# Mutating a minibinder against RsmD

The target is the 16S rRNA (guanine(966)-N(2))-methyltransferase RsmD from Erysipelotrichaceae.

Target sequence: MRIVAGKYRSRRIETRSSSKTRPTLDKVREAVFSSLGGSFQGGSFLDLYAGSGANGFEALSRGMERAVFVDSSAEASAVIRQNAASLGCIENCDIYCMKDTKALDLLKAEGRRFKVIYLDPPYAQQHNIQILNYIDENEMMNDHGVLVIESDAKDHFTQNYRHLKYLFDKEYGMTRMTYYRYEEKL

Starting binder sequence: SEEEKEERIEDFFDRLEDLIGNLIILLSALASSTSSGEKEESIAQIREVLEKMKALFEELEEILAE

Co-folded model of the target and the binder:
Amino acid sequence: MRIVAGKYRSRRIETRSSSKTRPTLDKVREAVFSSLGGSFQGGSFLDLYAGSGANGFEALSRGMERAVFVDSSAEASAVIRQNAASLGCIENCDIYCMKDTKALDLLKAEGRRFKVIYLDPPYAQQHNIQILNYIDENEMMNDHGVLVIESDAKDHFTQNYRHLKYLFDKEYGMTRMTYYRYEEKL
Amino acid sequence: SEEEKEERIEDFFDRLEDLIGNLIILLSALASSTSSGEKEESIAQIREVLEKMKALFEELEEILAE
Repeated sequence: MRIVAGKYRSRRIETRSSSKTRPTLDKVREAVFSSLGGSFQGGSFLDLYAGSGANGFEALSRGMERAVFVDSSAEASAVIRQNAASLGCIENCDIYCMKDTKALDLLKAEGRRFKVIYLDPPYAQQHNIQILNYIDENEMMNDHGVLVIESDAKDHFTQNYRHLKYLFDKEYGMTRMTYYRYEEKL
Repeated sequence: SEEEKEERIEDFFDRLEDLIGNLIILLSALASSTSSGEKEESIAQIREVLEKMKALFEELEEILAE
């Protein structure tokens, strides 16, 4: 994998030697970050199912100030740390080896809010809905923040929440990318 | 070749779709903005996207003229 744009453009990202999920193609990641505006002026990015950390490192490359990487796999966490060291951005990374729900409880307790949240869980659609409700109910995003869901193309996330409002989605082969905007005011 | 031209046109549509996605996000933000400062900032960002779209259509015109 390679970082597509920004200060780390063309830099290689190491991936796990074994994985139960398919990594997002560089082209799909390019399209997603282009839809998000191509670059950022600071803020924090949450990669809740980080894998190799490609999405979080892309965000840092494009001007995000901090990236939080969560993965329950010790192998994934080790790869993320290796990539952060290789890129020279370890000081901008928070890396948590724990389950999504535990990480969310921790981040809530720390008062963390995110400009972008990226969800690519290996779980069924019902679990994604539970995570969306948690993020919405606990006000874990900045105003006008964007939440992106990477899912199977057959899965549709169109429900509005109290703060999270469905915007649009795009299909890329067997994958669907769904975009929500966070509205602080109701 | 005609095949190369078709590939460039497909790339044009992919890039246009990305800009449309960005525009939807920005328009949503403008619609929910409550201060004149936030509105002005959103409008400036929208103008930048529109300029990118204009440039993208200029590229298409060049491709079709070849």

Every structure and every effect on binding described here is computed, not measured.

## N22→D and A29→F

What happens to affinity when N22→D and A29→F enter the binder's first helix?

Prediction: Affinity falls. In the starting design, N22 hydrogen-bonds to the backbone of target S35, and A29 rests against target H144. The candidate cannot be docked reliably, so either the new charge or the bulky ring could be responsible. The starting design remains the reference, the best design so far.

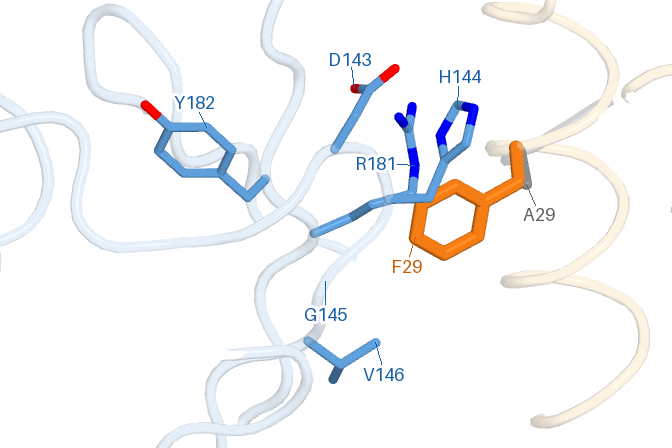
A29→F overlaid on the earlier pose near target H144, V146 and R181, with the old side chain gray, the new one orange and target residues blue. Throughout, dashed lines are the polar contacts of just the one model drawn; a bond that most other predictions lack is treated as absent in the text.

## S28→D and E38→L

What happens to binding if we go with S28→D and E38→L?

Prediction: It is roughly unchanged, though the binder sits differently. S28 hydrogen-bonds to target R181, whereas D28 bonds to target S35 and lies against F168. In the second helix, L38 removes a negative charge near target D143 but finds no lasting partner. Neither mutation is kept.

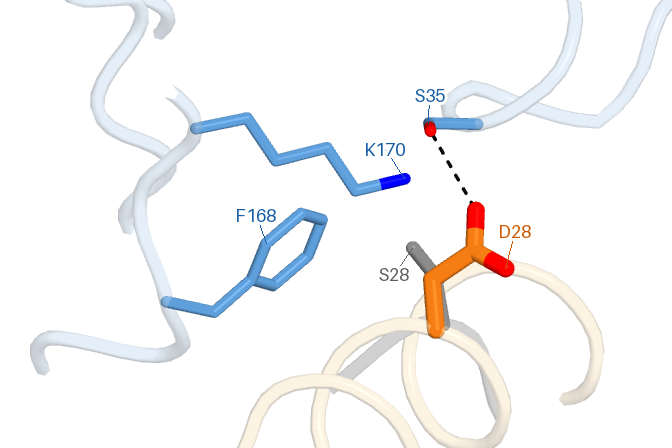
S28→D near target S35, F168 and K170, with the old binder overlaid on the new pose.

## I24→M

Does I24→M undermine what the reference already does well?

Prediction: Yes, it weakens binding. On the first helix, I24 packs against the ring of target F168; with methionine, no dependable binding arrangement emerges. Both side chains are hydrophobic, which suggests that isoleucine's branched, less flexible shape matters here.

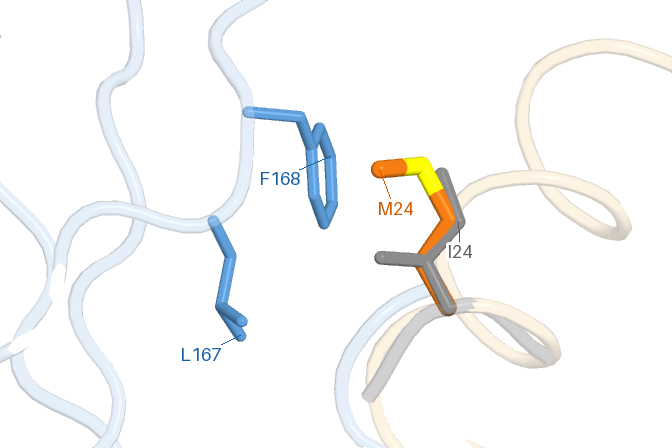
I24→M beside target L167 and F168.

## E17→K and T34→I

Is binding lost with E17→K and T34→I?

Prediction: Yes, binding declines. In the reference, first-helix E17 lies against target K170, and loop residue T34 against target K185. The candidate's placement is uncertain. A lysine facing K170 would plausibly be repelled, but the loop mutation may contribute too.

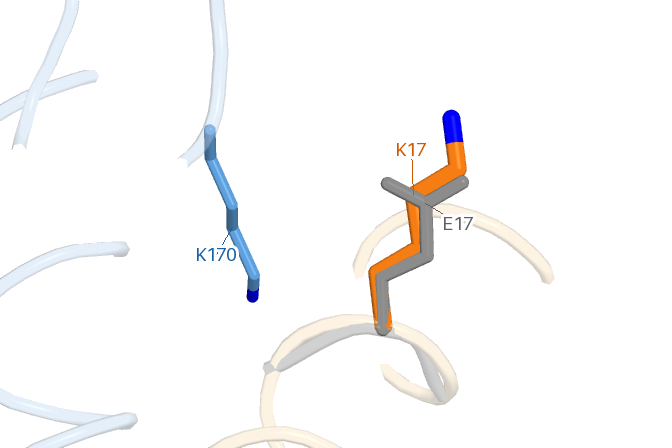
E17→K overlaid on the earlier pose beside target K170.

## R15→K and D18→A

What do R15→K and D18→A, both in the first helix, do to affinity?

Prediction: They raise it. Position 18 gives up a salt bridge to target K170, keeps its packing against target A31 and S34, and gains a backbone hydrogen bond to target S35. A small, uncharged side chain may settle more easily against this target helix. Neither R15 nor K15 has a lasting contact, though the two mutations are not tested separately. Both pass into the new reference.

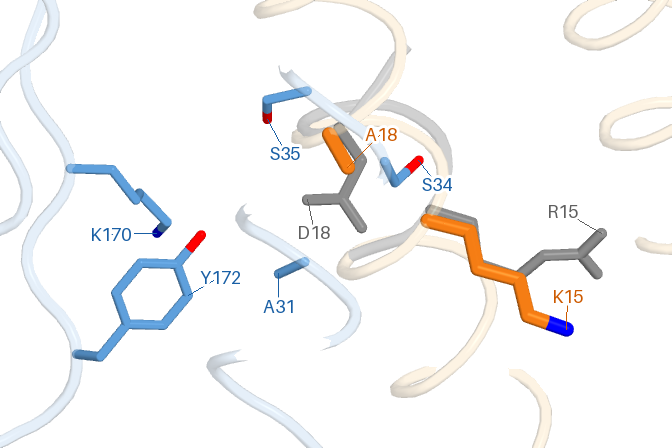
D18→A and R15→K, with target A31, S34, S35 and K170.

## E17→D and S28→R

What happens to affinity when E17→D and S28→R are introduced?

Prediction: Affinity falls sharply. In the reference, E17 now forms a salt bridge with target K170, while S28 holds target R181 through backbone and side-chain hydrogen bonds. The candidate has no trustworthy placement. Aspartate may be too short for the bridge, and arginine may crowd and repel R181.

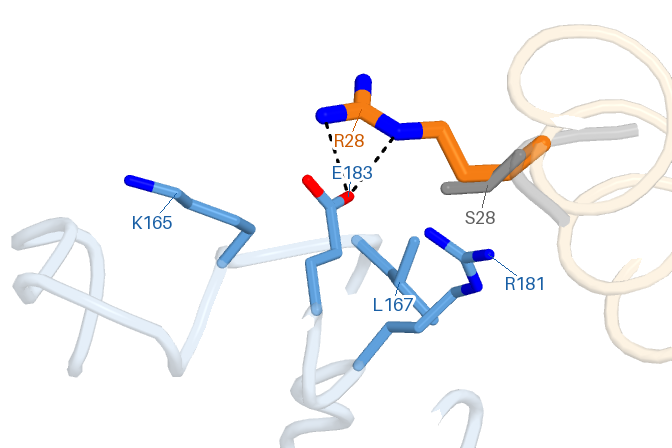
S28→R among target K165, L167, R181 and E183.

## A29→I and K39→R

How does binding respond if we go with A29→I and K39→R?

Prediction: It improves. A29 touches only target H144, whereas I29 also reaches target R181, probably filling space that alanine leaves open. Position 39, on the second helix, has no persistent partner before or after. Elsewhere, binder E38 gains packing and a hydrogen bond with H144, while binder T34 loses a hydrogen bond to target K185. The pair is carried forward together.

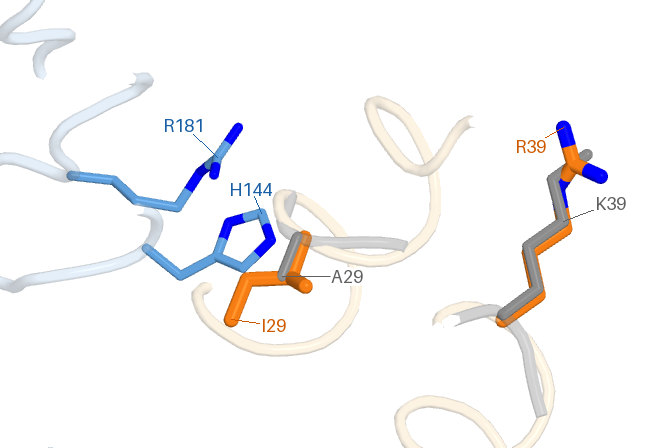
A29→I and K39→R, with target H144 and R181.

## N22→Q and A55→P

Do N22→Q and A55→P undermine the reference's hold on the target?

Prediction: Yes, they loosen it. N22 hydrogen-bonds to the backbone of target S35 through both its side chain and its own backbone. The longer Q22 touches target S35 and G37 but makes neither bond. Position 55 does not engage the target in either design, yet proline could disturb the second helix, so both mutations are suspects.

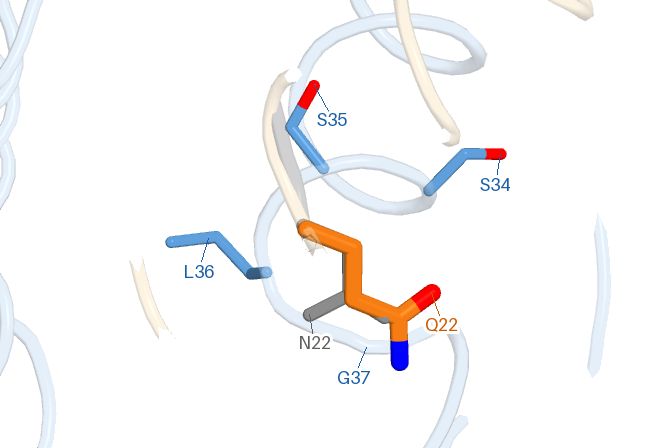
N22→Q beside target S34, S35, L36 and G37.

## S1→G and R47→N

Is binding lost with S1→G and R47→N?

Prediction: No, it is preserved. Neither the binder's first residue nor position 47 in its second helix holds on to the target, before or after, which probably explains the indifference. The reference stays as it is.

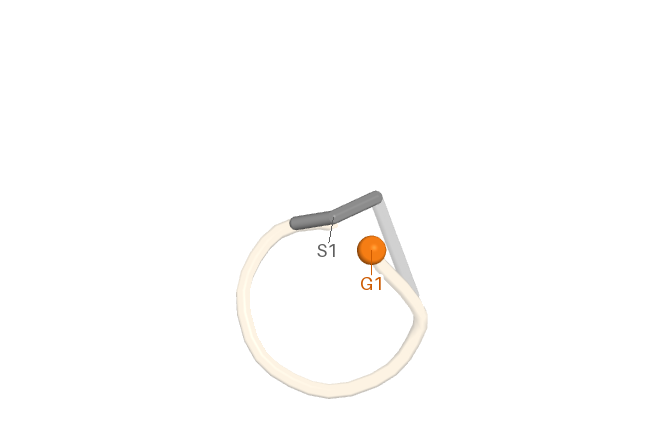
S1→G, with no target residue near enough to draw.

## G21→A and N22→D

What do G21→A and N22→D do to the binder's affinity?

Prediction: They lower it greatly. In the reference, first-helix G21 just grazes target S35 and F168, and N22 bonds to the S35 backbone. The candidate cannot be placed with confidence. Even a methyl group might crowd position 21, and aspartate lacks the amide with which asparagine can donate a hydrogen bond. Both candidates with D22 fare badly, but each has a second mutation.

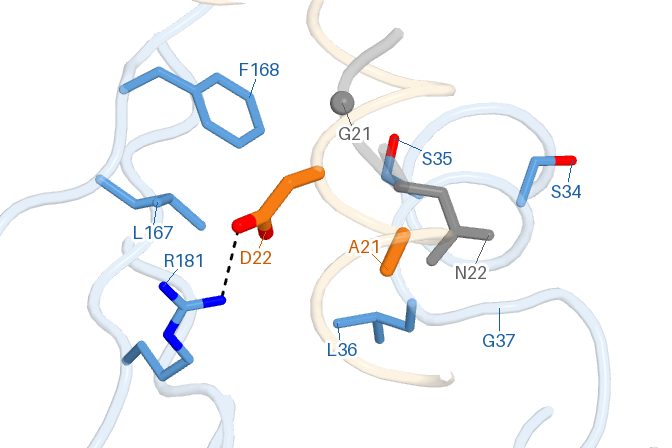
N22→D and G21→A, with target S35, G37 and F168 among the nearby residues.

## S28→A and K52→L

What happens to affinity when the binder takes on S28→A and K52→L?

Prediction: Affinity drops steeply. Alanine lacks the hydroxyl that S28 offers target R181, and no reliable complex emerges. K52, on the second helix, has no regular target contact to lose. The missing hydroxyl is therefore the likelier cause, although leucine could affect the binder itself.

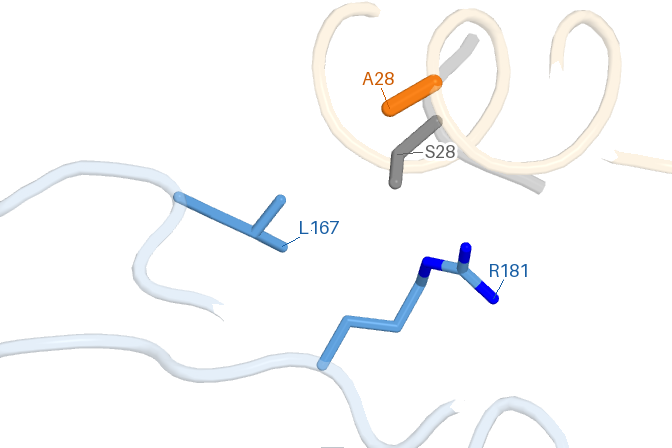
S28→A overlaid on the earlier pose near target L167 and R181.

## A18→V and S28→A

What happens to binding if we pair A18→V with S28→A?

Prediction: It gets much weaker. In the reference, A18 sits against target A31 and S34, where branched valine may fit poorly. The hydroxyl facing target R181 is again gone, and the candidate's position is again unresolved. Two large losses sharing S28→A strengthen the case for serine without isolating its effect.

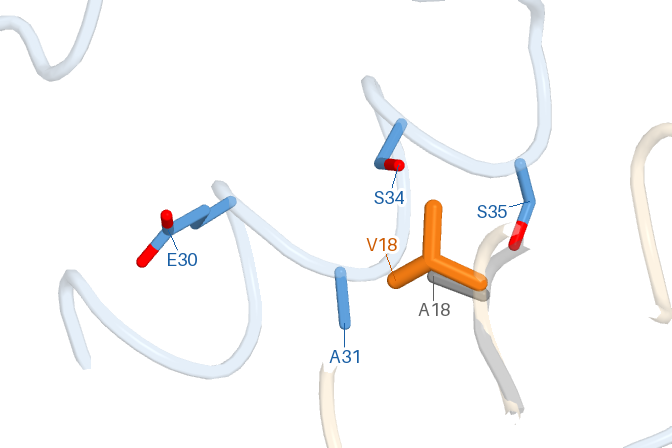
A18→V overlaid on the earlier pose near target E30, A31, S34 and S35.

## D14→M

Does D14→M undermine what the reference already achieves?

Prediction: No, it builds on it, and binding strengthens. On the first helix, D14 forms a salt bridge with target K27. M14 instead packs against target K27, V28, A31 and Y172, while binder A18 loses its contact with target S34. Covering this largely nonpolar patch with a long, flexible side chain appears to be worth more than the charge pair. This candidate becomes the reference.

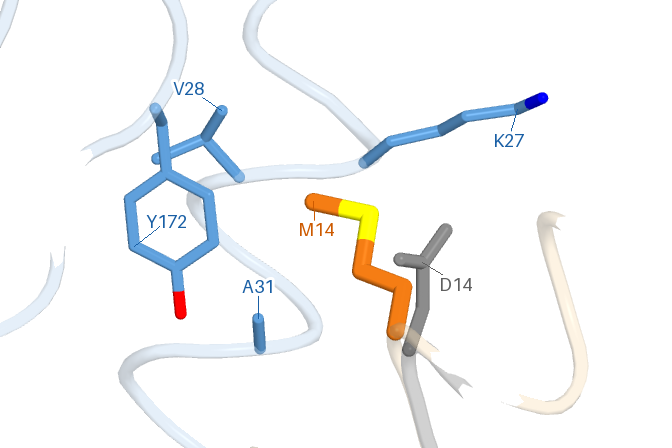
D14→M among target K27, V28, A31 and Y172.

## I25→Y and I29→Y

Is binding lost with I25→Y and I29→Y in the first helix?

Prediction: Yes, it declines. I25 lies on the target's hydrophobic strand residues V146, L167 and F168. Y25 trades F168 for target R181 and adds a hydrogen bond to the backbone of target H144. At binder position 29, tyrosine keeps H144 but loses R181. The large rings seem to suit this surface less well than the isoleucine pair, despite the new bond.

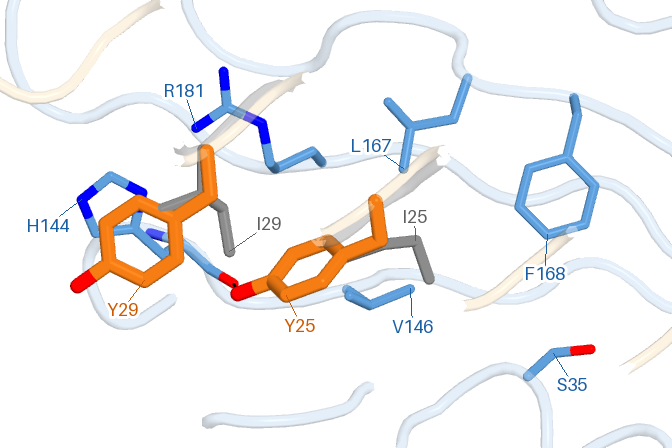
I25→Y and I29→Y, with target H144, V146, L167, F168 and R181.

## T34→S

What does T34→S do to affinity for the target?

Prediction: Nothing meaningful; affinity holds steady. This loop residue only brushes target K185, whether threonine or serine, so the extra methyl group seems to contribute little. The reference keeps T34.

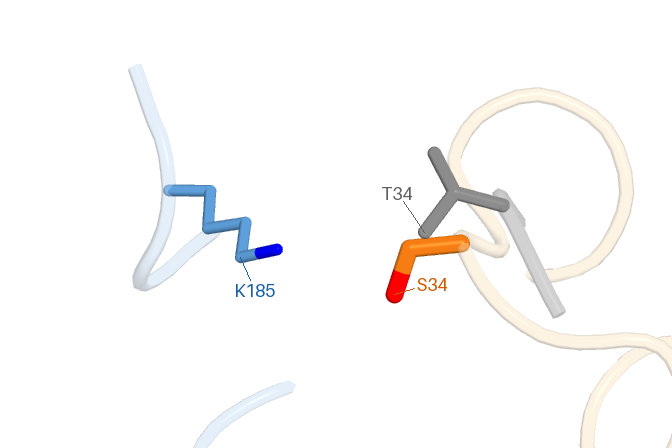
T34→S near target K185.

## S32→A

What happens to affinity when S32→A is introduced into the first helix?

Prediction: It stays about level. S32 hydrogen-bonds to target R181, whereas A32 only skims target H144 and R181. Binder I29 also loses its packing against R181, and binder E38 no longer sits near the like charge of target D143. These changes may offset one another, or the bond may simply matter little. The mutation is not kept.

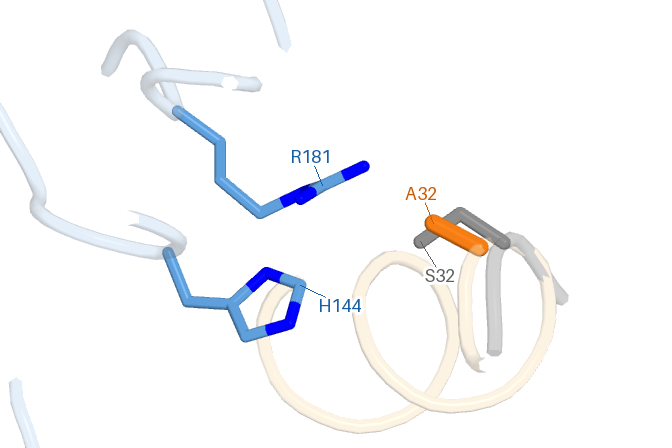
S32→A beside target H144 and R181.

## What this target wants from a binder

The best design overall carries D14→M, R15→K, D18→A, A29→I and K39→R. It has a confidently modelled interface and is predicted to bind far better than the starting design.

Final binder sequence: SEEEKEERIEDFFMKLEALIGNLIILLSILASSTSSGEREESIAQIREVLEKMKALFEELEEILAE

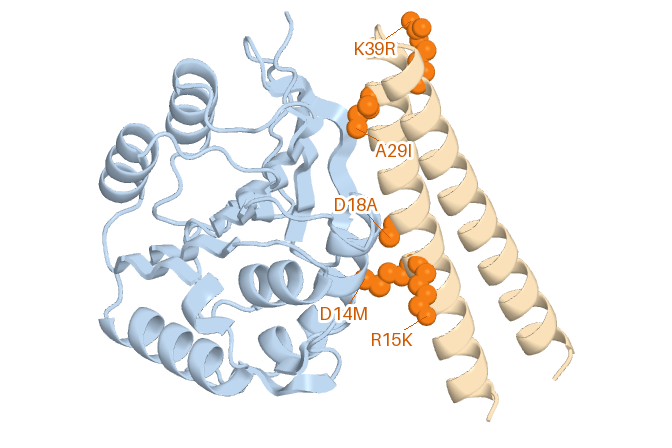
The whole final complex, with the target pale blue, the binder pale orange and side chains that differ from the start as orange spheres.

The predictions favor an interface carried by the binder's first helix, with nonpolar side chains sized to their sites. Methionine at 14 covers target K27, V28, A31 and Y172, and alanine at 18 fits against target A31. Isoleucines at 24 and 25 together cover target V146, L167 and F168, while another at 29 spans target H144 and R181.

They also favor keeping particular polar partners: glutamate at 17 for target K170, asparagine at 22 for the backbone of target S35, and serine at 28 for target R181. Aspartate at 28 keeps pace only in a candidate that sits differently. Binder positions 1, 32, 34 and 47 tolerate the mutations tried.

The predictions argue against methionine at 24. Less certainly, because the evidence comes from paired mutations, they discourage aromatic rings at 25 and 29, side chains larger than alanine at 18 or glycine at 21, a shortened or reversed charge at 17, aspartate or glutamine at 22, and alanine or arginine at 28.